# Editing a nanobody against a bacterial copper-binding protein

The site on this copper-binding protein from Gammaproteobacteria posed a problem of mixed chemistry. Its helical surface put glutamates and a lysine among methionines and small hydrophobic residues, so a binder had to cover greasy patches while accommodating charges of both signs.

Target sequence: MEGHEGHKMSAVGMPAAKGAVPNKTITVHMMDTMKYNFSNLAGIEEGDIVKFVVMNKGKIPHEFGIGSIEEQVAHRKMMKEMPNMKHEDGSTVSVEPGKSKELIWQFIGDETAQFACNVPGHFEAGMHAEVELH

Starting nanobody: QVQLQESGGGLVQSGGSLRLSCAASRNIDGLELMGWYRQAPGNQRELVASILRSGMTAYVDSVKGRFTISRDIAENTVYLQMNSLNPEDTAVYYCKGDRITADYEDIYWGKGTQVTVSS

All structures and effects here were computed, and none was confirmed by experiment. Numbering is sequential along each chain, with no antibody scheme applied.

In the starting model, the binder's CDR1 lay against target E70, K77 and M78, CDR2 covered the region around M78, CDR3 ran from E70 to K77, and the framework met E81 and M82. Each mutant was built from the best design so far, called the working design, and compared with it. Edits always refer to the binder.

## E32R and E105W

Binding was evaluated for E32R with E105W, which were predicted to hurt it badly. E32 in CDR1 had rested on target E70, and E105 in CDR3 had formed a salt bridge with target K77. Tryptophan cannot keep that charge pair, but the mutant could not be placed reliably, leaving the cause open.

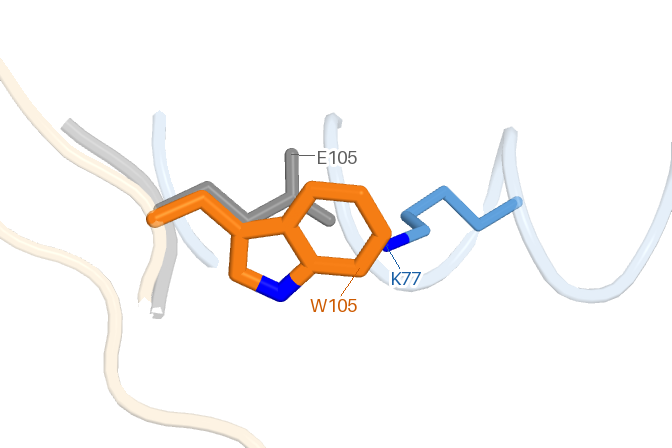
E105W near target K77, overlaid on the earlier pose, with the old side chain gray, the new one orange and target residues blue. Each close-up shows one of several predicted models, with close polar atoms joined by dashes; the text follows the consensus of the predictions, so the two can differ.

## S50T and Y59T

For S50T with Y59T, the predicted call was worse. Both CDR2 residues had only grazed target M82, with S50 also near M78. The model settled on no dependable pose, and such faint contacts did not explain the loss.

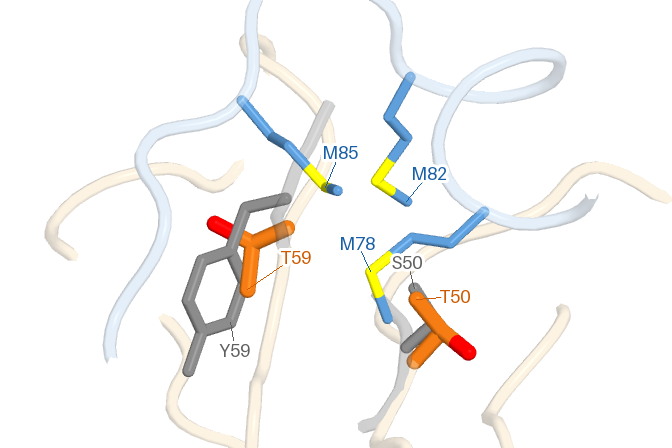
S50T and Y59T with target M78, M82 and M85.

## M56G and I107T

The M56G/I107T variant was a keeper, predicted to bind better, and became the working design. M56 in CDR2 had packed against target H75, M78, H87 and D89, whereas glycine only brushed M78 and D89. CDR3 position 107 stayed marginal to target K77. Elsewhere, binder R53 lost its salt bridge to E71, but binder K96 no longer sat close to the like charge of K77. Relief of crowding or repulsion may have outweighed the lost contacts.

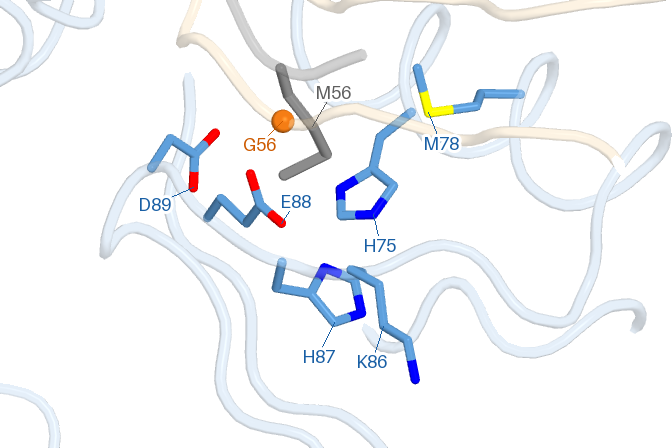
M56G with target H75, M78, H87 and D89.

## D98T and I100K

D98T with I100K hurt predicted binding severely, and no trustworthy pose emerged. In CDR3, D98 had paired with target K77, while I100 had covered E70, V73 and A74. Removing the acid or putting a charge on that largely nonpolar patch could each have been costly.

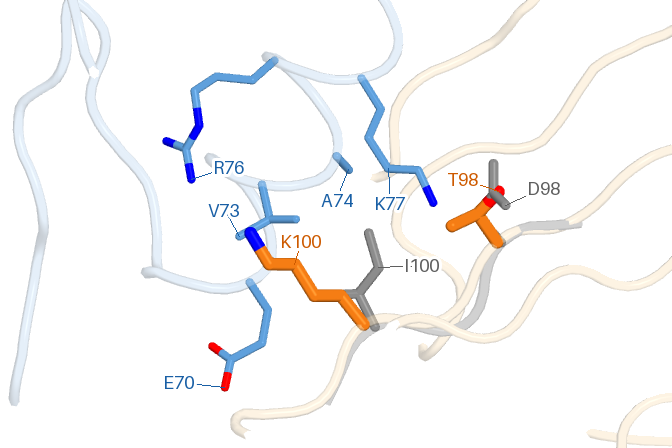
D98T and I100K overlaid on the earlier pose, near target E70, V73, A74 and K77.

## S54T, T57D and Y104G

The computed call on S54T, T57D and Y104G was better, and all were carried forward. In CDR2, position 54 traded a hydrogen bond with target D89 for packing on S10 and E71. Position 57 gave up its hydrogen bond to E88 and only skimmed M78. CDR3 position 104 made no lasting contact in either form. Binder R53 regained its bridge to E71, so CDR2 may have settled more favorably, though no edit could be credited alone.

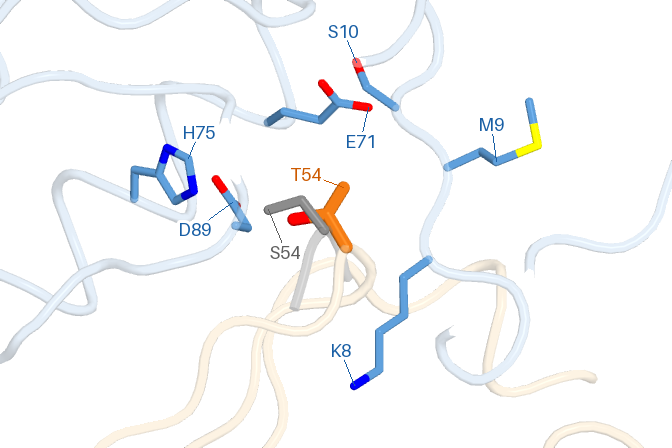
S54T with target S10, E71 and D89.

## R53P and Y59L

The R53P/Y59L variant was dropped, with weaker predicted binding. R53 in CDR2 had donated a hydrogen bond to the backbone of target M9 and paired with E71. Proline could do neither and merely approached H7 and K8. Position 59 remained at the fringe of M82, making the arginine's loss the likelier cause.

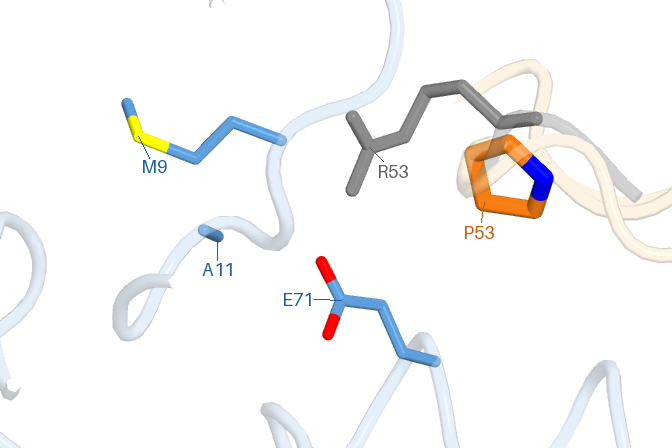
R53P with target M9, A11 and E71.

## E32L and D106T

E32L with D106T helped predicted binding, and both joined the working design. E32 had made only slight contact with target E70, E71 and A74, whereas leucine packed against them. Replacing an acid beside glutamates plausibly eased repulsion while covering their aliphatic stems. CDR3 position 106 had no consistent target contact before or after. Binder D98 added packing on K77, and the R53 bridge to E71 disappeared again, so that bridge looked dispensable.

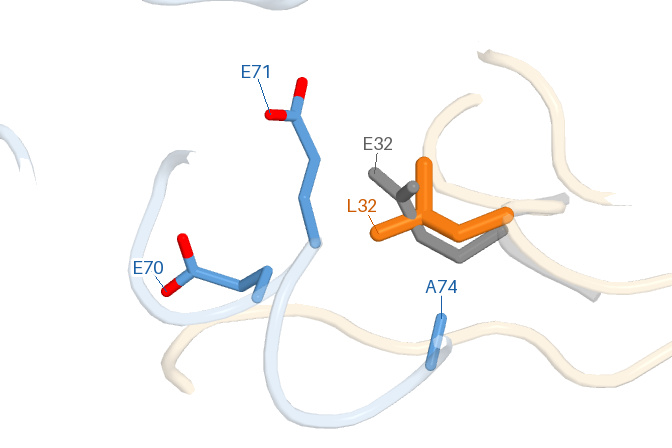
E32L with target E70, E71 and A74.

## S50W and T54E

S50W with T54E drew a predicted call of worse. Tryptophan turned glancing contacts into packing on target M78, M82 and H87, but binder A58 lost its hold on M82. Position 54 left target S10 and brought a negative charge up to E71. Repulsion or crowding may have cancelled the benefit of the larger surface.

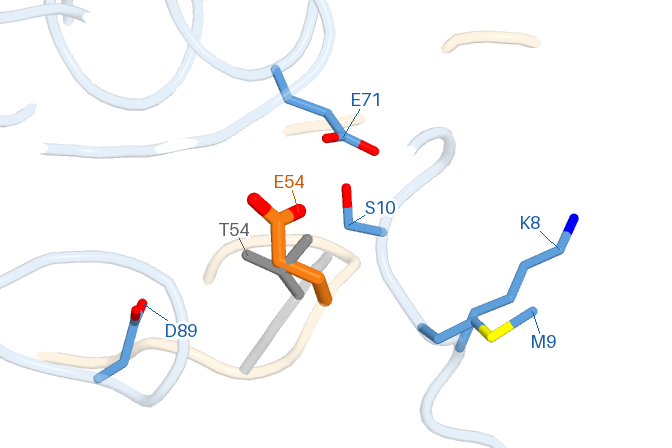
T54E with target S10, E71 and D89.

## L32K and I100K

The L32K/I100K variant was predicted to bind far worse and was discarded. The original side chains had together covered target E70, E71, V73 and A74. Lysines might seem suited to those glutamates, yet no reliable pose formed, suggesting that nonpolar cover mattered more here than opposite charge.

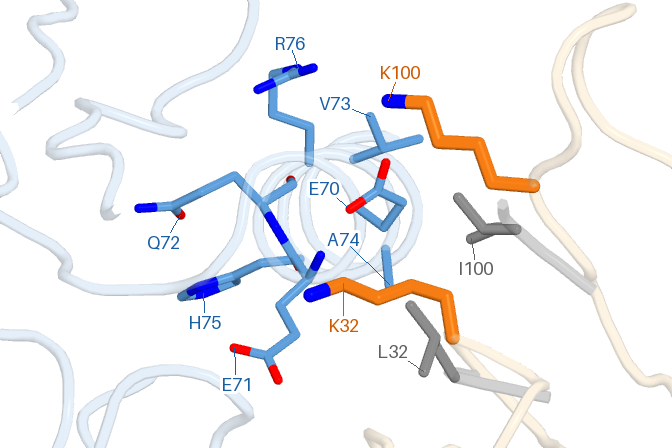
L32K and I100K overlaid on the earlier pose, near target E70, E71, V73 and A74.

## S50N, I100L and A102L

Together, S50N, I100L and A102L weakened predicted binding. N50 gained packing on target M78 and M82 and a hydrogen bond to E81. L102 in CDR3 kept the backbone hydrogen bond to E70 and added packing there. L100, however, held only A74, losing E70 and V73, which hinted that isoleucine's shape mattered as well as its hydrophobicity.

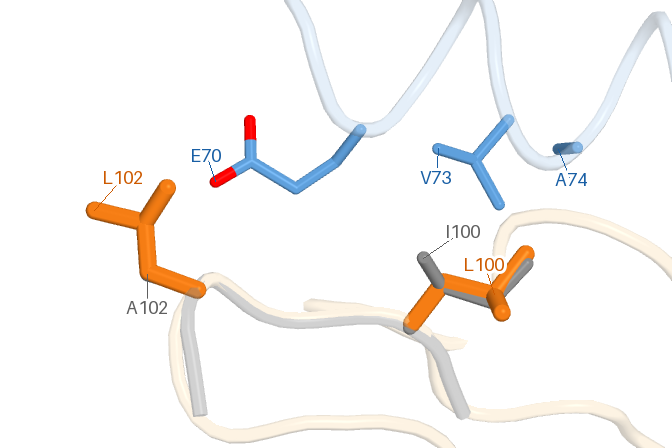
I100L and A102L with target E70, V73 and A74.

## D98Y and A102P

For D98Y with A102P, the computed call was far worse. Tyrosine lay against target A74 and K77 but could not form a salt bridge. Proline, which lacks an amide hydrogen, lost the backbone bond to E70. Binder E105 also let go of K77, and L32 and I100 each lost packing, suggesting a wider disturbance of the CDR3 grip.

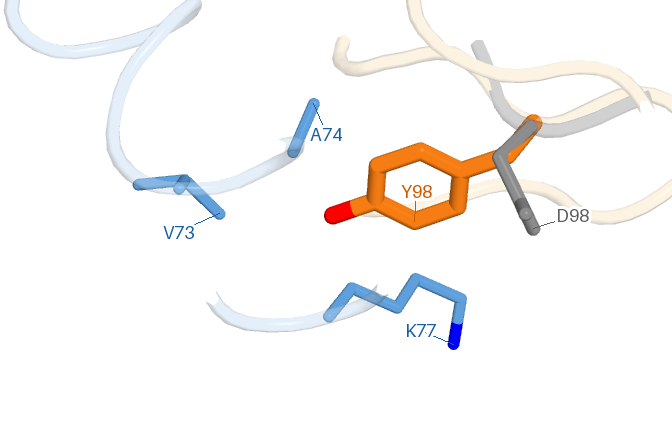
D98Y with target V73, A74 and K77.

## L33G, Y59D and T101A

The L33G/Y59D/T101A variant was set aside, as it was expected to bind worse. L33 in CDR1 had packed on target K77 and M78, and glycine probably left a gap there. D59 gained a backbone hydrogen bond to target N84, apparently too little to compensate. CDR3 position 101 stayed peripheral to E70.

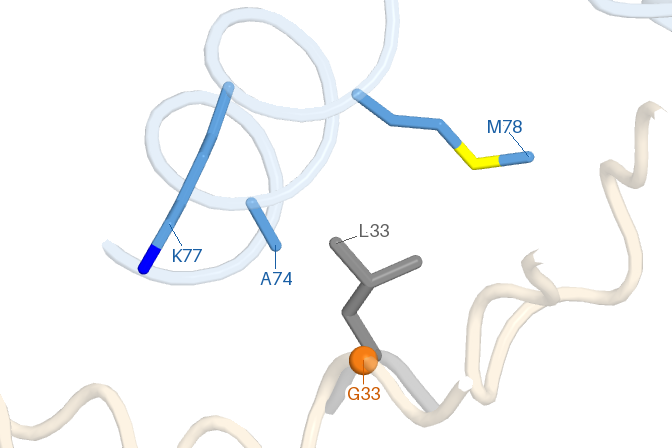
L33G with target A74, K77 and M78.

## T54K, D57L and D98S

T54K, D57L and D98S hurt predicted binding. K54 exchanged packing on target S10 for a salt bridge to D89 and a hydrogen bond to S91, while L57 made a backbone hydrogen bond with K86. Serine at 98 lost the charge pair with K77 and hardly reached it. The new bonds at the edge seemed not to repay that central loss.

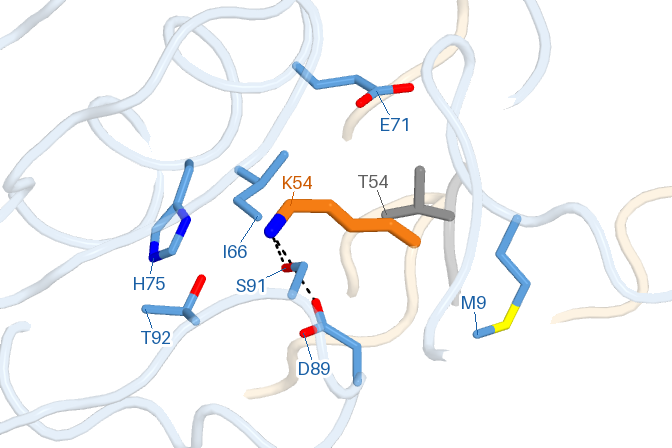
T54K with target E71, D89 and S91.

## L33Y, G56F and I100K

The predicted call for L33Y, G56F and I100K was far worse. Y33 kept its packing on target K77 and M78 and added a hydrogen bond to E81. F56 spread over M78, M85, H87 and D89, where glycine had scarcely made contact. K100 retained E70 but lost V73 and A74. That loss fitted the earlier lysine mutants, although renewed bulk at 56 may also have counted.

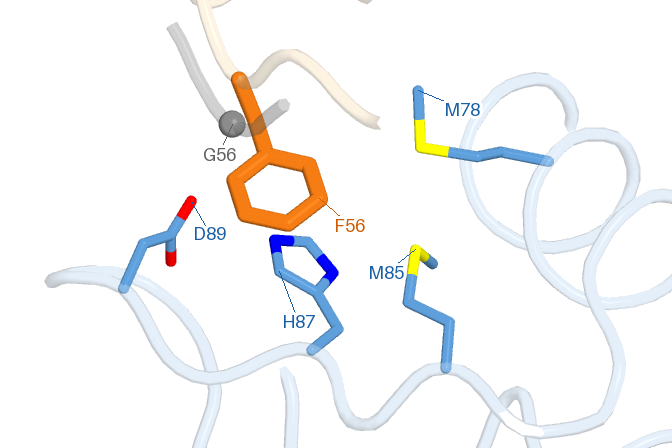
G56F with target M78, M85, H87 and D89.

## D57S, Y59L and E105D

The D57S/Y59L/E105D variant brought no predicted gain or loss and was not adopted. Positions 57 and 59 stayed on the margins of target M78 and M82. The shorter D105 lost the salt bridge to K77, while binder S50 gained packing on M78 and a hydrogen bond to E81. The bridge from 105 was therefore probably minor or replaceable.

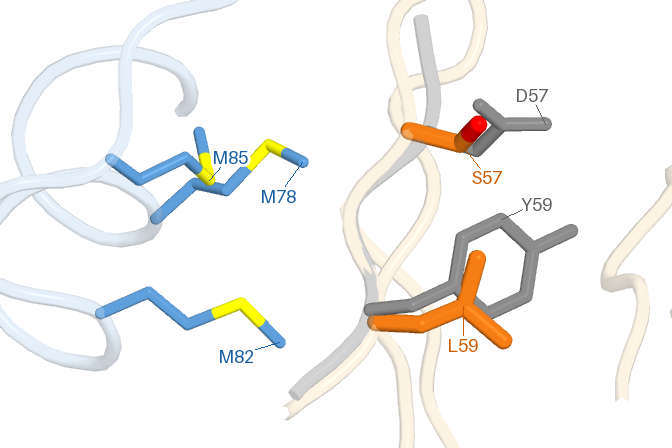
D57S and Y59L with target M78, M82 and M85.

## Y59M and D98E

Y59M with D98E neither helped nor hurt predicted binding, so the working design stood. M59, like tyrosine, only grazed target M82 and M85. E98 lost aspartate's packing on K77 but preserved the salt bridge, suggesting that charge was the main requirement at 98.

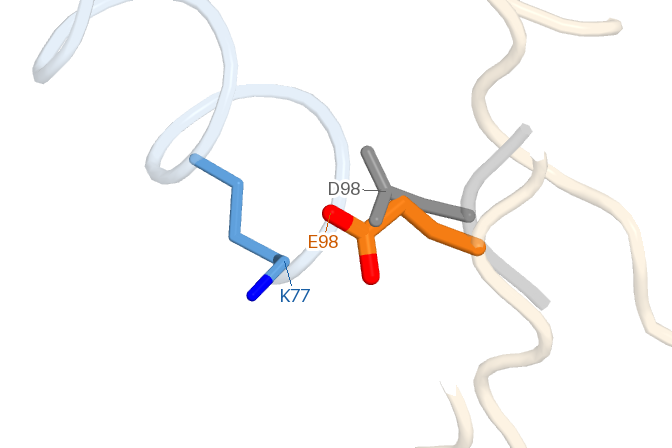
D98E with target K77.

## T54R, K96S and I100E

T54R, K96S and I100E received a computed call of far worse. T54 had rested on target S10, K96 in CDR3 had by now paired with E81, and I100 had covered E70, V73 and A74. With no credible pose, the cause was uncertain, but serine could not keep the charge pair and glutamate risked repulsion from E70.

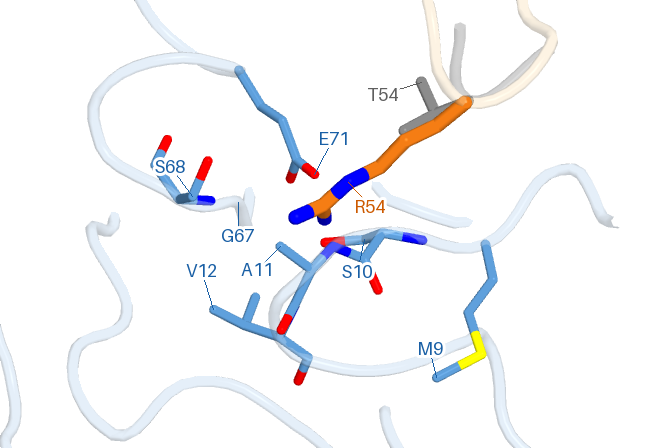
T54R overlaid on the earlier pose, near target M9, S10 and E71.

## The resulting design and the target's preferences

The best design carried E32L, S54T, M56G, T57D, Y104G, D106T and I107T. It was predicted to bind far better than the starting nanobody, with a confidently modelled interface.

Final sequence: QVQLQESGGGLVQSGGSLRLSCAASRNIDGLLLMGWYRQAPGNQRELVASILRTGGDAYVDSVKGRFTISRDIAENTVYLQMNSLNPEDTAVYYCKGDRITADGETTYWGKGTQVTVSS

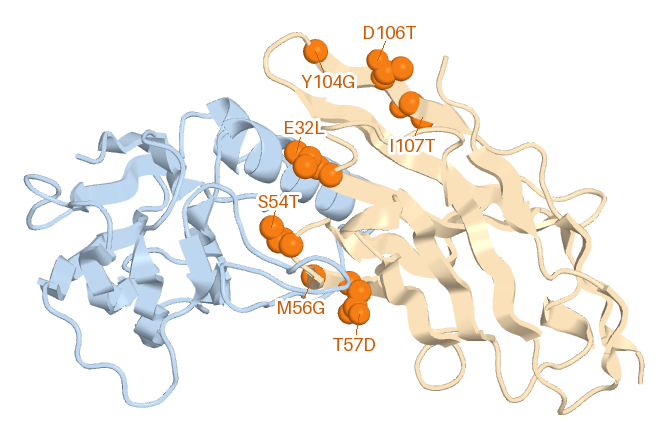
The whole complex, with the target pale blue, the binder pale orange and side chains that differ from the start as orange spheres.

Because edits always came in groups, these preferences were inferred from patterns. The predictions favored nonpolar cover along the target helix: binder L32 and I100 over E70, E71, V73 and A74, and L33 and L52 around M78. Binder L47 and A58 extended that cover to M82 and M85.

They also favored specific polar partners: an acid at binder position 98 for target K77, K96 and Y37 for E81, the backbone at 102 for E70, and R53 for the M9 backbone. Small residues suited CDR2, with serine at 50, threonine at 54 and glycine at 56, while 57 and 59 tolerated some variation.

The changes to avoid, according to the predictions, were charge at 100, a basic residue at 32, loss of the acid at 98, glycine at 33 and proline at 53 or 102. Extra contacts around the rim did not make up for losing the packing and charge pairing on the helix.